Mutations at the interface of a minibinder and a glutathione S-transferase domain protein

The starting design was a helical minibinder of 82 residues, modelled against a bacterial glutathione S-transferase N-terminal domain-containing protein. All structures and outcomes described here were computed rather than measured, and real binding may differ.

Target sequence: MNLILYQFPECPYCQKVLKVIEELKIDVQLKNTRTSSKDREELIALNGKTQVPCLVIDKKPMLESDDIVAWLRKNYAA

Starting design: SNKVVKKYFNKYKKEPSEAYLQHYAIQIAQEFVEAAGLKGEEALRKEKLMVKEAAKVLKTSKSAKEAMDNLMKIAKRLGIPQ

Computed backbone of the complex, before any changes:
Amino acid sequence: MNLILYQFPECPYCQKVLKVIEELKIDVQLKNTRTSSKDREELIALNGKTQVPCLVIDKKPMLESDDIVAWLRKNYAA
Amino acid sequence: SNKVVKKYFNKYKKEPSEAYLQHYAIQIAQEFVEAAGLKGEEALRKEKLMVKEAAKVLKTSKSAKEAMDNLMKIAKRLGIPQ
């Protein structure tokens, strides 16, 4: 699976997801919508809005940090 | 943006958190800049300016309506047209 997370570190909702990624040692490409205009414009083109965190799973976006955490724990459980 | 401002006041104004204040200020600024059609480095620069003002507005405004009115004035001053 190809995983991309649109985020910025100042976001507590993003930190919930980032902590799970680190805990489970999941390979995720991180994109920062505050430091990269390209990453931000990709997210807007995908969802029509700037909401983070957004996990992209094989080109399909998932919003809402609690749903993202649940999906990661289900699919990458140790 | 109006929904994001209301959510902040409903959930976080009474129990302030600097982390959530910063997040909501950033989210508001990003929405204003996106709605203005700003792109590239100008969008990032204008967002950073707007974040500072949005954080102050969220701290000092007594209602979501007051906050939104002030944010609209600031956006105009910063060249972030709505």
């Amino acid at each position: 699976m190809n995983l991309i997370l649109y985020q910025f570190p100042e976001c507590p909702y993003c930190q919930k997801v980032l902590k799970v990624i680190e805990e489970l040692k999941i390979d995720v490409q991180l994109k920062n919508t505050r430091t990269s205009s390209k990453d931000r414009e990709e997210l807007i083109a995908l969802n029509g809005k700037t909401q983070v965190p957004c996990l992209v799973i094989d080109k399909k976006p998932m919003l809402e940090s609690d749903d993202i955490v649940a999906w990661l724990r289900k699919n990458y459980a140790a | 943006s109006n929904k994001v401002v209301k959510k902040y006041f409903n959930k976080y104004k009474k129990e302030p958190s600097e982390a959530y204040l910063q997040h909501y200020a950033i989210q508001i600024a990003q929405e204003f800049v996106e709605a203005a059609g700003l792109k590239g480095e100008e969008a990032l620069r204008k967002e950073k300016l707007m974040v500072k003002e949005a954080a102050k507005v969220l701290k000092t405004s007594k209602s979501a309506k007051e906050a939104m009115d002030n944010l609209m004035k600031i956006a105009k001053r910063l060249g972030i047209p709505q």

The binder's second helix supplied most of the interface. Its Tyr20 and His23 lay against target Pro12 and Tyr13, Gln22 against target Glu10, and Ile26 against target Phe8, Glu10 and Arg34. Binder Tyr12 and Tyr24 hydrogen-bonded to target Tyr13, while binder Gln30, Val33 and Glu34 covered target Arg40, Ile44 and Thr50. In the following loop, the backbone of binder Gly40 hydrogen-bonded to target Glu41. From the binder's third helix, Leu44 rested on target Ser36 and Ser37, and Glu47 formed salt bridges with target Arg34 and Arg40. Below, residues belong to the binder unless marked as the target's.

Glu41Lys, in the third helix, was evaluated for its effect on binding, and the prediction was neutral. The glutamate had only grazed target Ser37, and the lysine found no lasting partner. Gln30 exchanged its backbone hydrogen bond to target Arg40 for a bond to the backbone of target Thr33, and Leu44 left target Ser36. The starting design was kept.

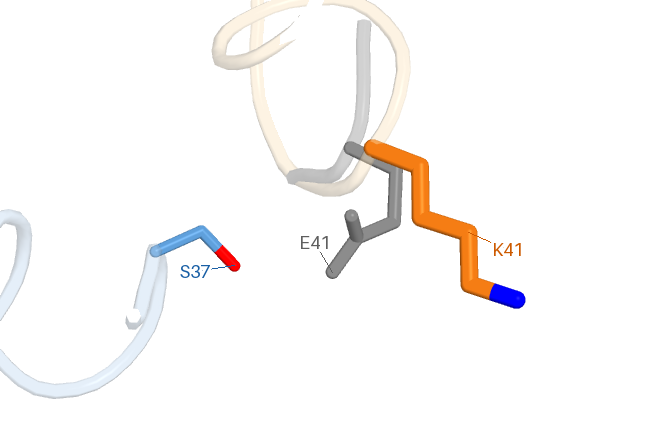
Glu41Lys beside target Ser37, with the old side chain in gray, the new one in orange and the target in blue. Dashes in these pictures mark polar contacts in a single prediction; the description keeps to bonds found in a majority of the models.

The complex bearing Tyr24Phe, Ile26Arg and Glu34Ala was predicted to be far looser than the starting one. This candidate could not be placed reliably on the target. It lacked the hydroxyl suited to bonding target Tyr13, carried a positive charge where isoleucine had met target Arg34, and shortened the side chain that had reached target Ile44 and Thr50. Any of these changes could have been responsible.

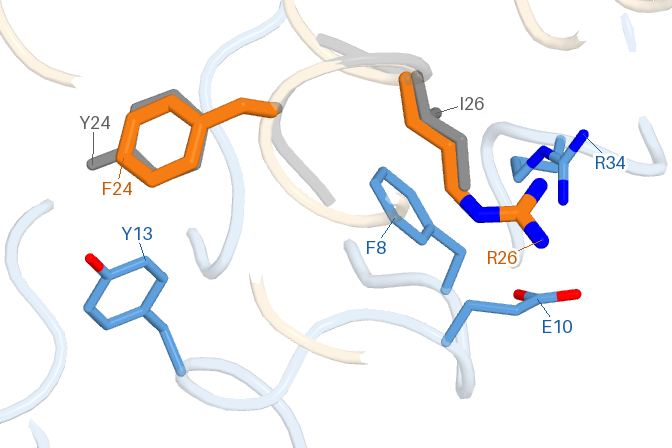
Ile26Arg and Tyr24Phe laid onto the earlier design's pose, with target Phe8, Glu10, Tyr13 and Arg34.

For predicted binding, the combination of Glu41Arg, Leu44Gln and Lys48Ala was highly detrimental. None of the new third-helix residues engaged the target steadily, so the leucine's packing against target Ser36 and Ser37 disappeared. Gln30 and Gly40 also lost their backbone hydrogen bonds, although Lys39 gained a salt bridge to target Glu41. The cost could not be assigned to one mutation.

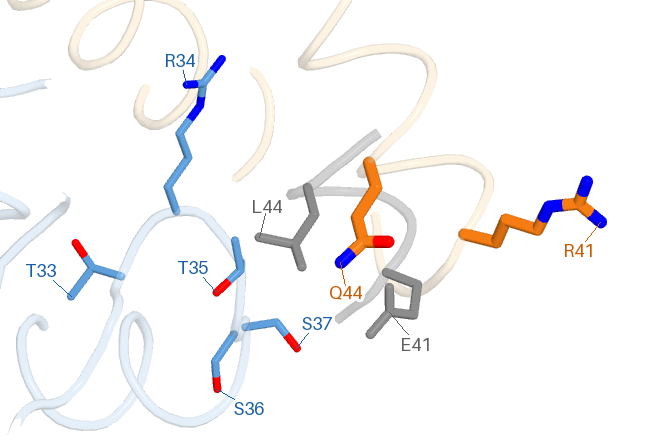
Leu44Gln and Glu41Arg with target Thr33 through Ser37.

Carrying Ile26Gln, the binder was expected to interact much more weakly than the starting design. Isoleucine had fitted among target Phe8, Glu10 and Arg34, whereas the glutamine candidate had no dependable bound position. An aromatic ring flanked by the carbon stems of charged side chains probably suits a branched hydrocarbon better than a polar amide.

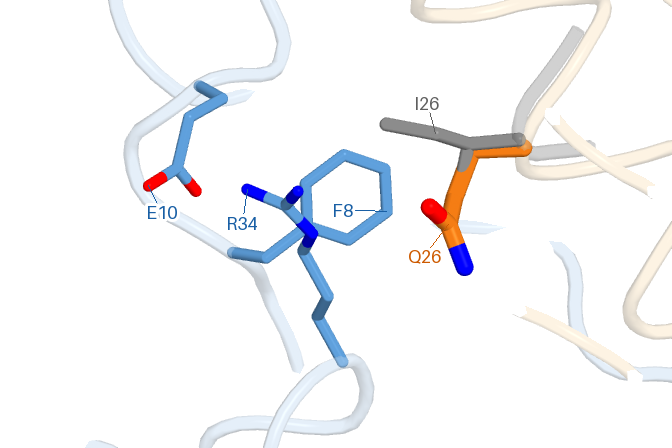
Ile26Gln with target Phe8, Glu10 and Arg34.

Ala19Leu, Tyr20Leu and Glu41Asn were evaluated together, and the prediction was strongly unfavorable. Leu19 gained packing against target Pro12, but Leu20 only skimmed the target Pro12 and Tyr13 surface that the tyrosine had covered, and Tyr24 lost its hydrogen bond. Asn41 remained marginal. Loss of the aromatic ring was a plausible cause, though this candidate did not isolate it.

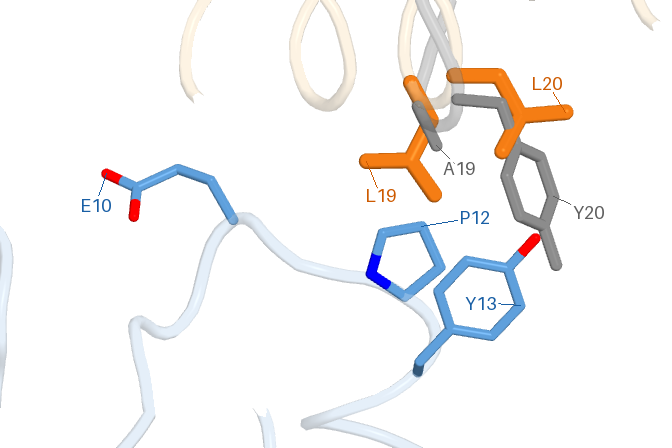
Tyr20Leu and Ala19Leu with target Glu10, Pro12 and Tyr13.

With Gly40Ile in the loop, the modelled complex was far looser than the starting one. The backbone hydrogen bond to target Glu41 gave way to packing against target Ser37. Gln22 and Ile26 came off target Glu10, while Tyr12 and Tyr24 settled against target Tyr13. Glycine may have allowed a loop shape that a branched residue could not adopt.

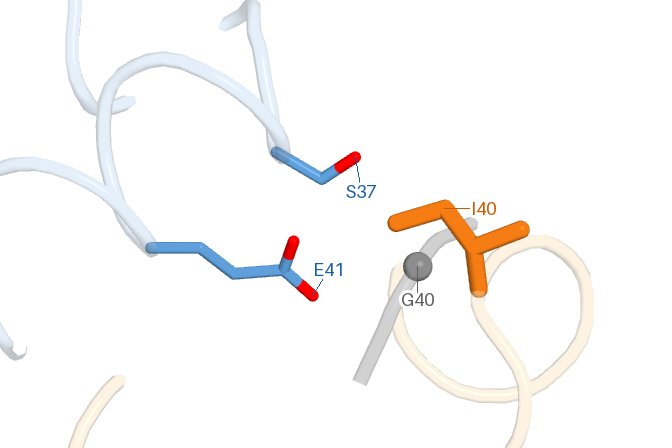
Gly40Ile with target Ser37 and Glu41.

In terms of computed binding, the neighboring mutation Lys39His was detrimental. Both side chains made only slight contact with target Glu41, but Gln22, Gln30 and Leu44 lost interactions elsewhere. Histidine is mostly uncharged, so it may have forfeited lysine's attraction to that acidic residue.

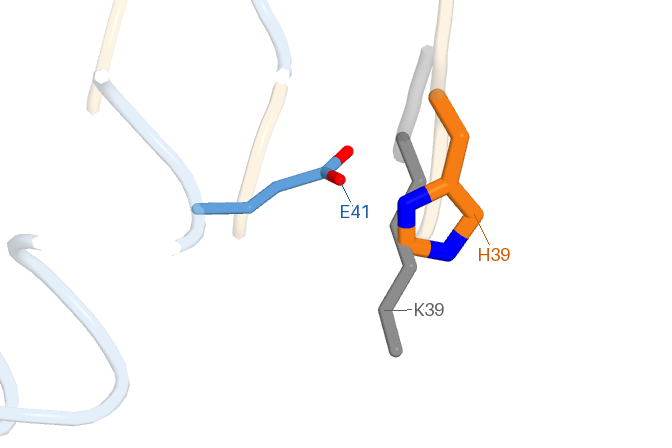
Lys39His beside target Glu41.

With Lys39Met at the same position, the predicted interaction was much weaker than that of the starting design. Methionine lay more closely against target Glu41 but offered no complementary charge, which may have mattered more. Farther away, Tyr12 and Tyr24 lost their hydrogen bonds to target Tyr13, which bonded to Lys11 instead.

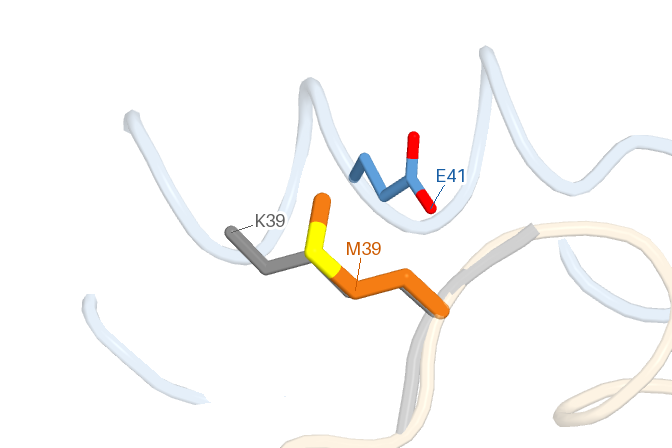
Lys39Met beside target Glu41.

Lys48Arg, in the third helix, was assessed next, and its computed effect on binding was favorable. Lysine had scarcely reached target Arg34, whereas arginine hydrogen-bonded to that residue's backbone, apparently outweighing the closeness of like charges. New hydrogen bonds joined the Leu38 backbone to target Arg40 and binder Glu41 to target Ser37, and Leu44 extended onto target Arg34, although Tyr24 and Gln30 lost hydrogen bonds. This candidate became the best design so far.

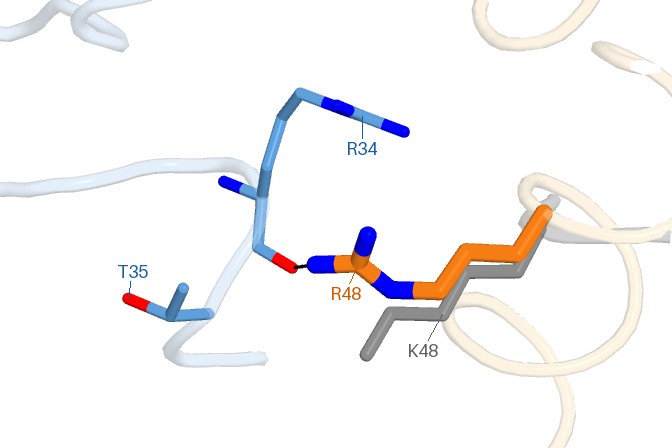
Lys48Arg with target Arg34 and Thr35.

The complex bearing Leu44Ser was predicted to be far looser than with the best design so far. Leucine had spanned target Arg34 through Ser37, and with serine no trustworthy arrangement emerged. A small polar side chain presumably could not cover that stretch as a bulky nonpolar one had.

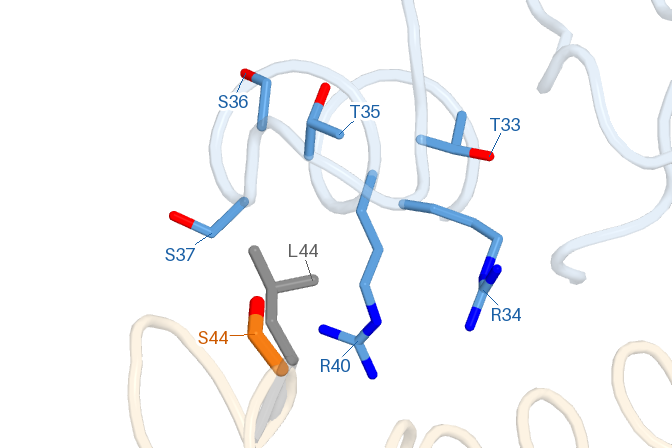
Leu44Ser laid onto the earlier design's pose, with target Thr33 through Ser37 and target Arg40.

For modelled binding, Glu47Val was severely detrimental. The glutamate had formed a salt bridge with target Arg34, and the valine candidate's position on the target was uncertain. Short and uncharged, valine was probably a poor partner for this arginine-rich patch.

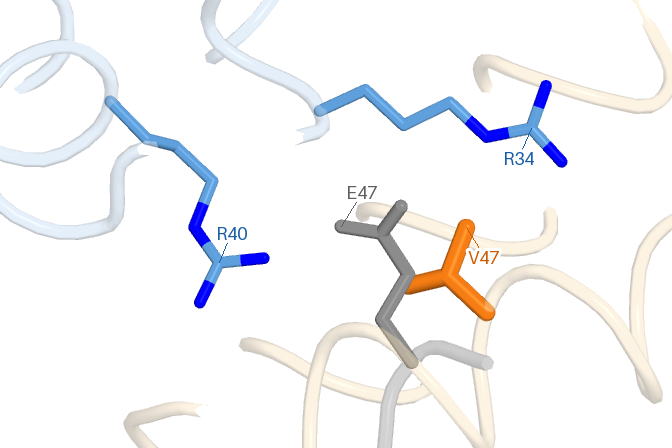
Glu47Val with target Arg34 and Arg40.

Carrying Tyr20His, the binder was expected to hold the target much more weakly than the best design so far did. Tyrosine had covered target Pro12 and Tyr13, but histidine merely brushed the proline, and Lys39 lost its packing against target Glu41. Proline and tyrosine rings pair well with a broad aromatic face, which the smaller, more polar imidazole seemingly failed to supply.

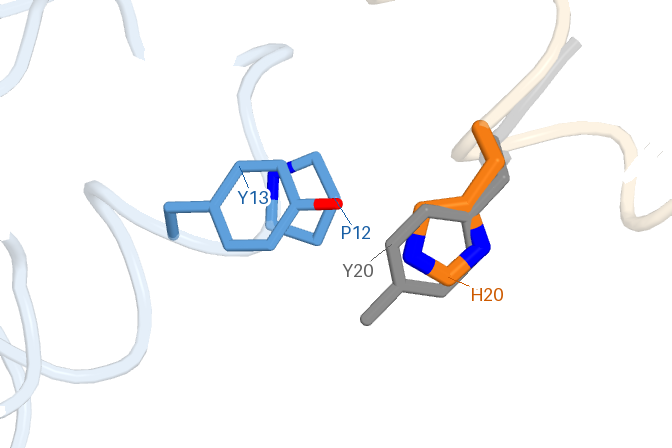
Tyr20His with target Pro12 and Tyr13.

Ala43Tyr, in the third helix, was evaluated, and the prediction was strongly unfavorable. Alanine had hardly met target Arg40, whereas tyrosine both lay against it and hydrogen-bonded to it. Other contacts formed too, including a salt bridge from Glu34 to that arginine. However, Glu34 left target Thr50, and Leu38 and Lys39 lost their holds on target Arg40 and Glu41, suggesting that the added bulk disturbed the binder's loop.

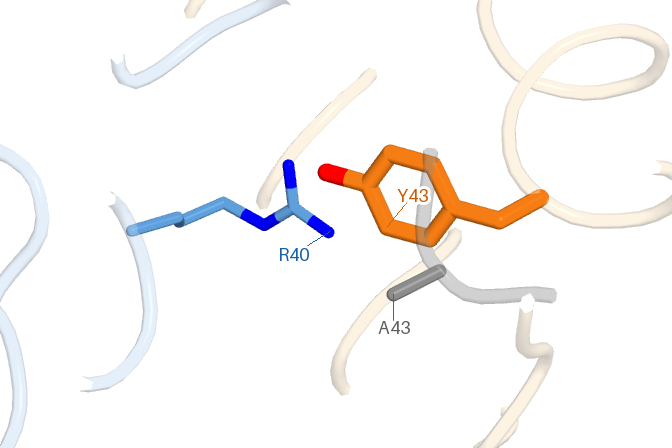
Ala43Tyr beside target Arg40.

With Glu34Gln, near the end of the second helix, the complex was predicted to be tighter than with the best design so far. Glutamine stayed against target Ile44 and traded packing with target Thr50 for a hydrogen bond to the backbone of target Gly48. An amide can donate a hydrogen bond to a backbone carbonyl and a carboxylate cannot, which likely explained the gain. The mutation was carried forward with Lys48Arg.

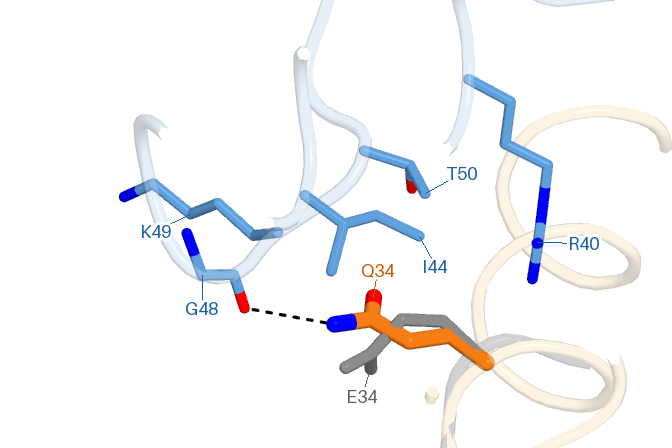
Glu34Gln with target Arg40, Ile44, Gly48, Lys49 and Thr50.

As far as predicted binding went, Leu21Ala, Ala55Lys and Ser63Thr were jointly beneficial. These positions, in the second helix, the third helix and a loop respectively, had no stable target contact before or after. Elsewhere, His23 reached target Phe8 and Gln27 hydrogen-bonded to the backbone of target Thr50 and Val52, while Tyr12 and Leu38 lost hydrogen bonds and Leu44 left target Arg34. The helices may have settled differently, but the contacts did not reveal which mutation mattered. All three were carried forward.

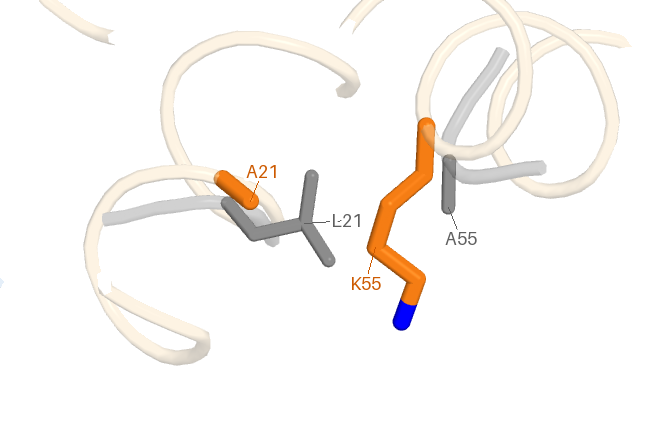
Leu21Ala and Ala55Lys, with no target residue near enough to be drawn.

Carrying Ala43Asp, the binder formed a much weaker modelled interaction than the best design so far. Unlike alanine, aspartate made a salt bridge with target Arg40 and a hydrogen bond to target Ser37. It also sat near the like charge of target Glu41, which lost its bond to the Gly40 backbone, and Leu44 left target Ser36. As with tyrosine, a larger residue seemed to unsettle the loop, here perhaps aided by repulsion.

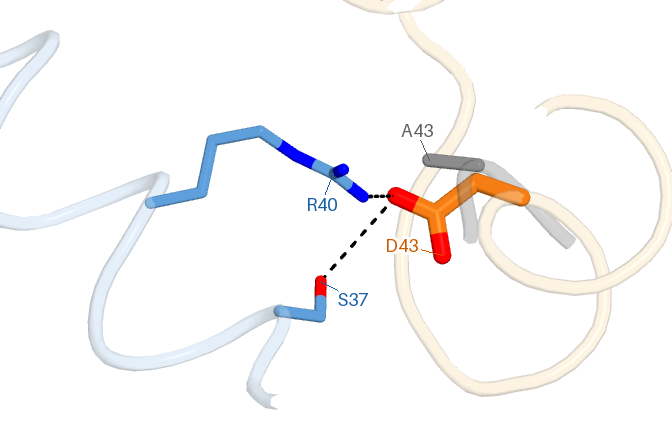
Ala43Asp with target Ser37 and Arg40.

His23Asn, in the second helix, was assessed, and its computed effect was strongly unfavorable. Histidine had contacted target Phe8, Cys11, Pro12 and Tyr13, whereas asparagine lost the aromatic partners. The hydrogen bonds from Gln27 to target Thr50 and from Gln34 to target Gly48 also disappeared, so the ring may have helped seat the whole helix.

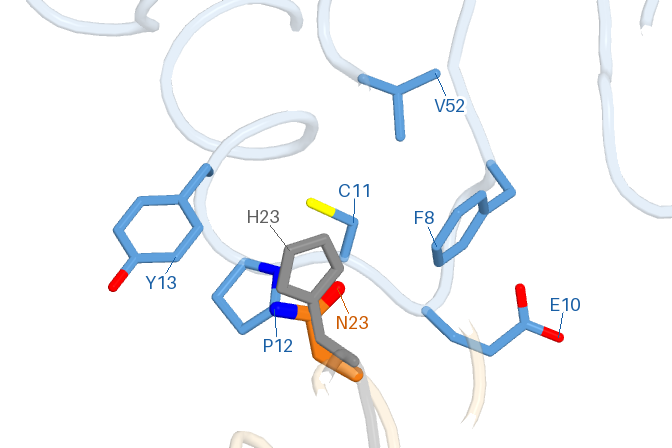
His23Asn with target Phe8, Glu10, Cys11, Pro12, Tyr13 and Val52.

The complex bearing Gln22Glu was predicted to be about as tight as with the best design so far. Either side chain lay at the fringe of target Glu10 and Arg34, where attraction and repulsion for the new charge may have been weak or balanced. The mutation was not retained.

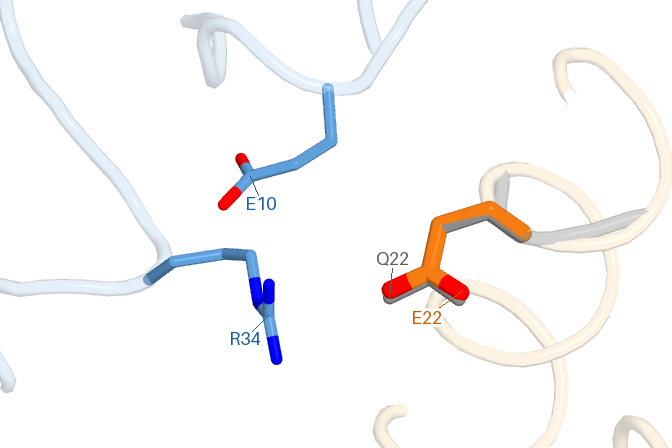
Gln22Glu with target Glu10 and Arg34.

For expected binding, Ala43Leu was highly detrimental. Like alanine, leucine only grazed target Arg40, but Lys39 and Gly40 lost their interactions with target Glu41, and Gln34 its bond to target Gly48. Aromatic, acidic and aliphatic replacements had all cost loop contacts, pointing to size as the probable shared problem.

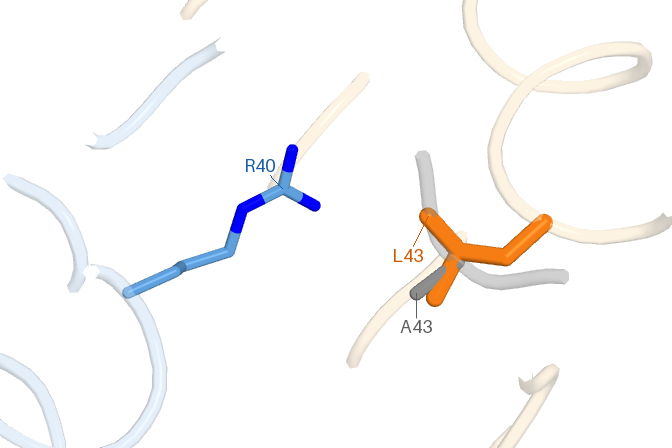
Ala43Leu beside target Arg40.

The best design overall combined Leu21Ala, Glu34Gln, Lys48Arg, Ala55Lys and Ser63Thr. It was predicted to bind far better than the starting design, and its interface was modelled with confidence.

Final design: SNKVVKKYFNKYKKEPSEAYAQHYAIQIAQEFVQAAGLKGEEALRKERLMVKEAKKVLKTSKTAKEAMDNLMKIAKRLGIPQ

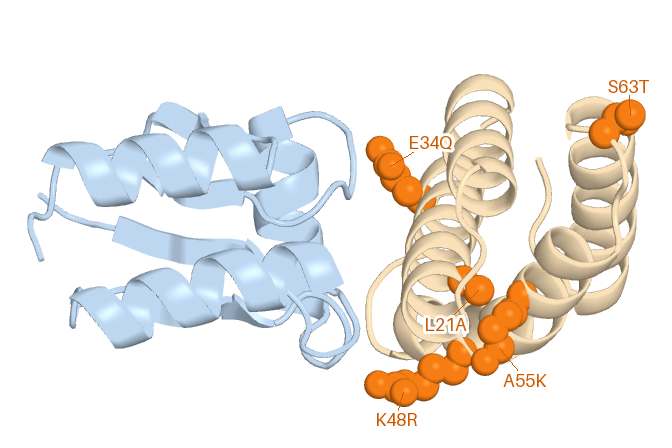
The whole final complex, with the target in pale blue, the binder in pale orange and the side chains that differ from the start as orange spheres.

Against this target, the predictions favored a second helix that presented rings and nonpolar surface to target Phe8, Pro12 and Tyr13, through Tyr20, His23 and Ile26. More polar replacements at these positions were very costly. Farther along that helix, they favored neutral amides, with Gln27, Gln30 and Gln34 hydrogen-bonding to the backbone of the target's loops. Around target Arg34 through Ser37, the preferred side chains were a bulky nonpolar Leu44, an acidic Glu47 pairing with target Arg34 and Arg40, and arginine rather than lysine at position 48, although its bond to the target backbone was not evident in the final model.

Near target Glu41, the predictions favored a positive Lys39, a flexible Gly40 and a small Ala43. Binder positions 22 and 41 tolerated the single mutations tried, and a group of mutations without direct contacts improved predicted binding. The changes to avoid were trimming the main packing residues, removing the charge at position 39 or 47, and enlarging position 40 or 43, even when the larger side chain made new contacts of its own.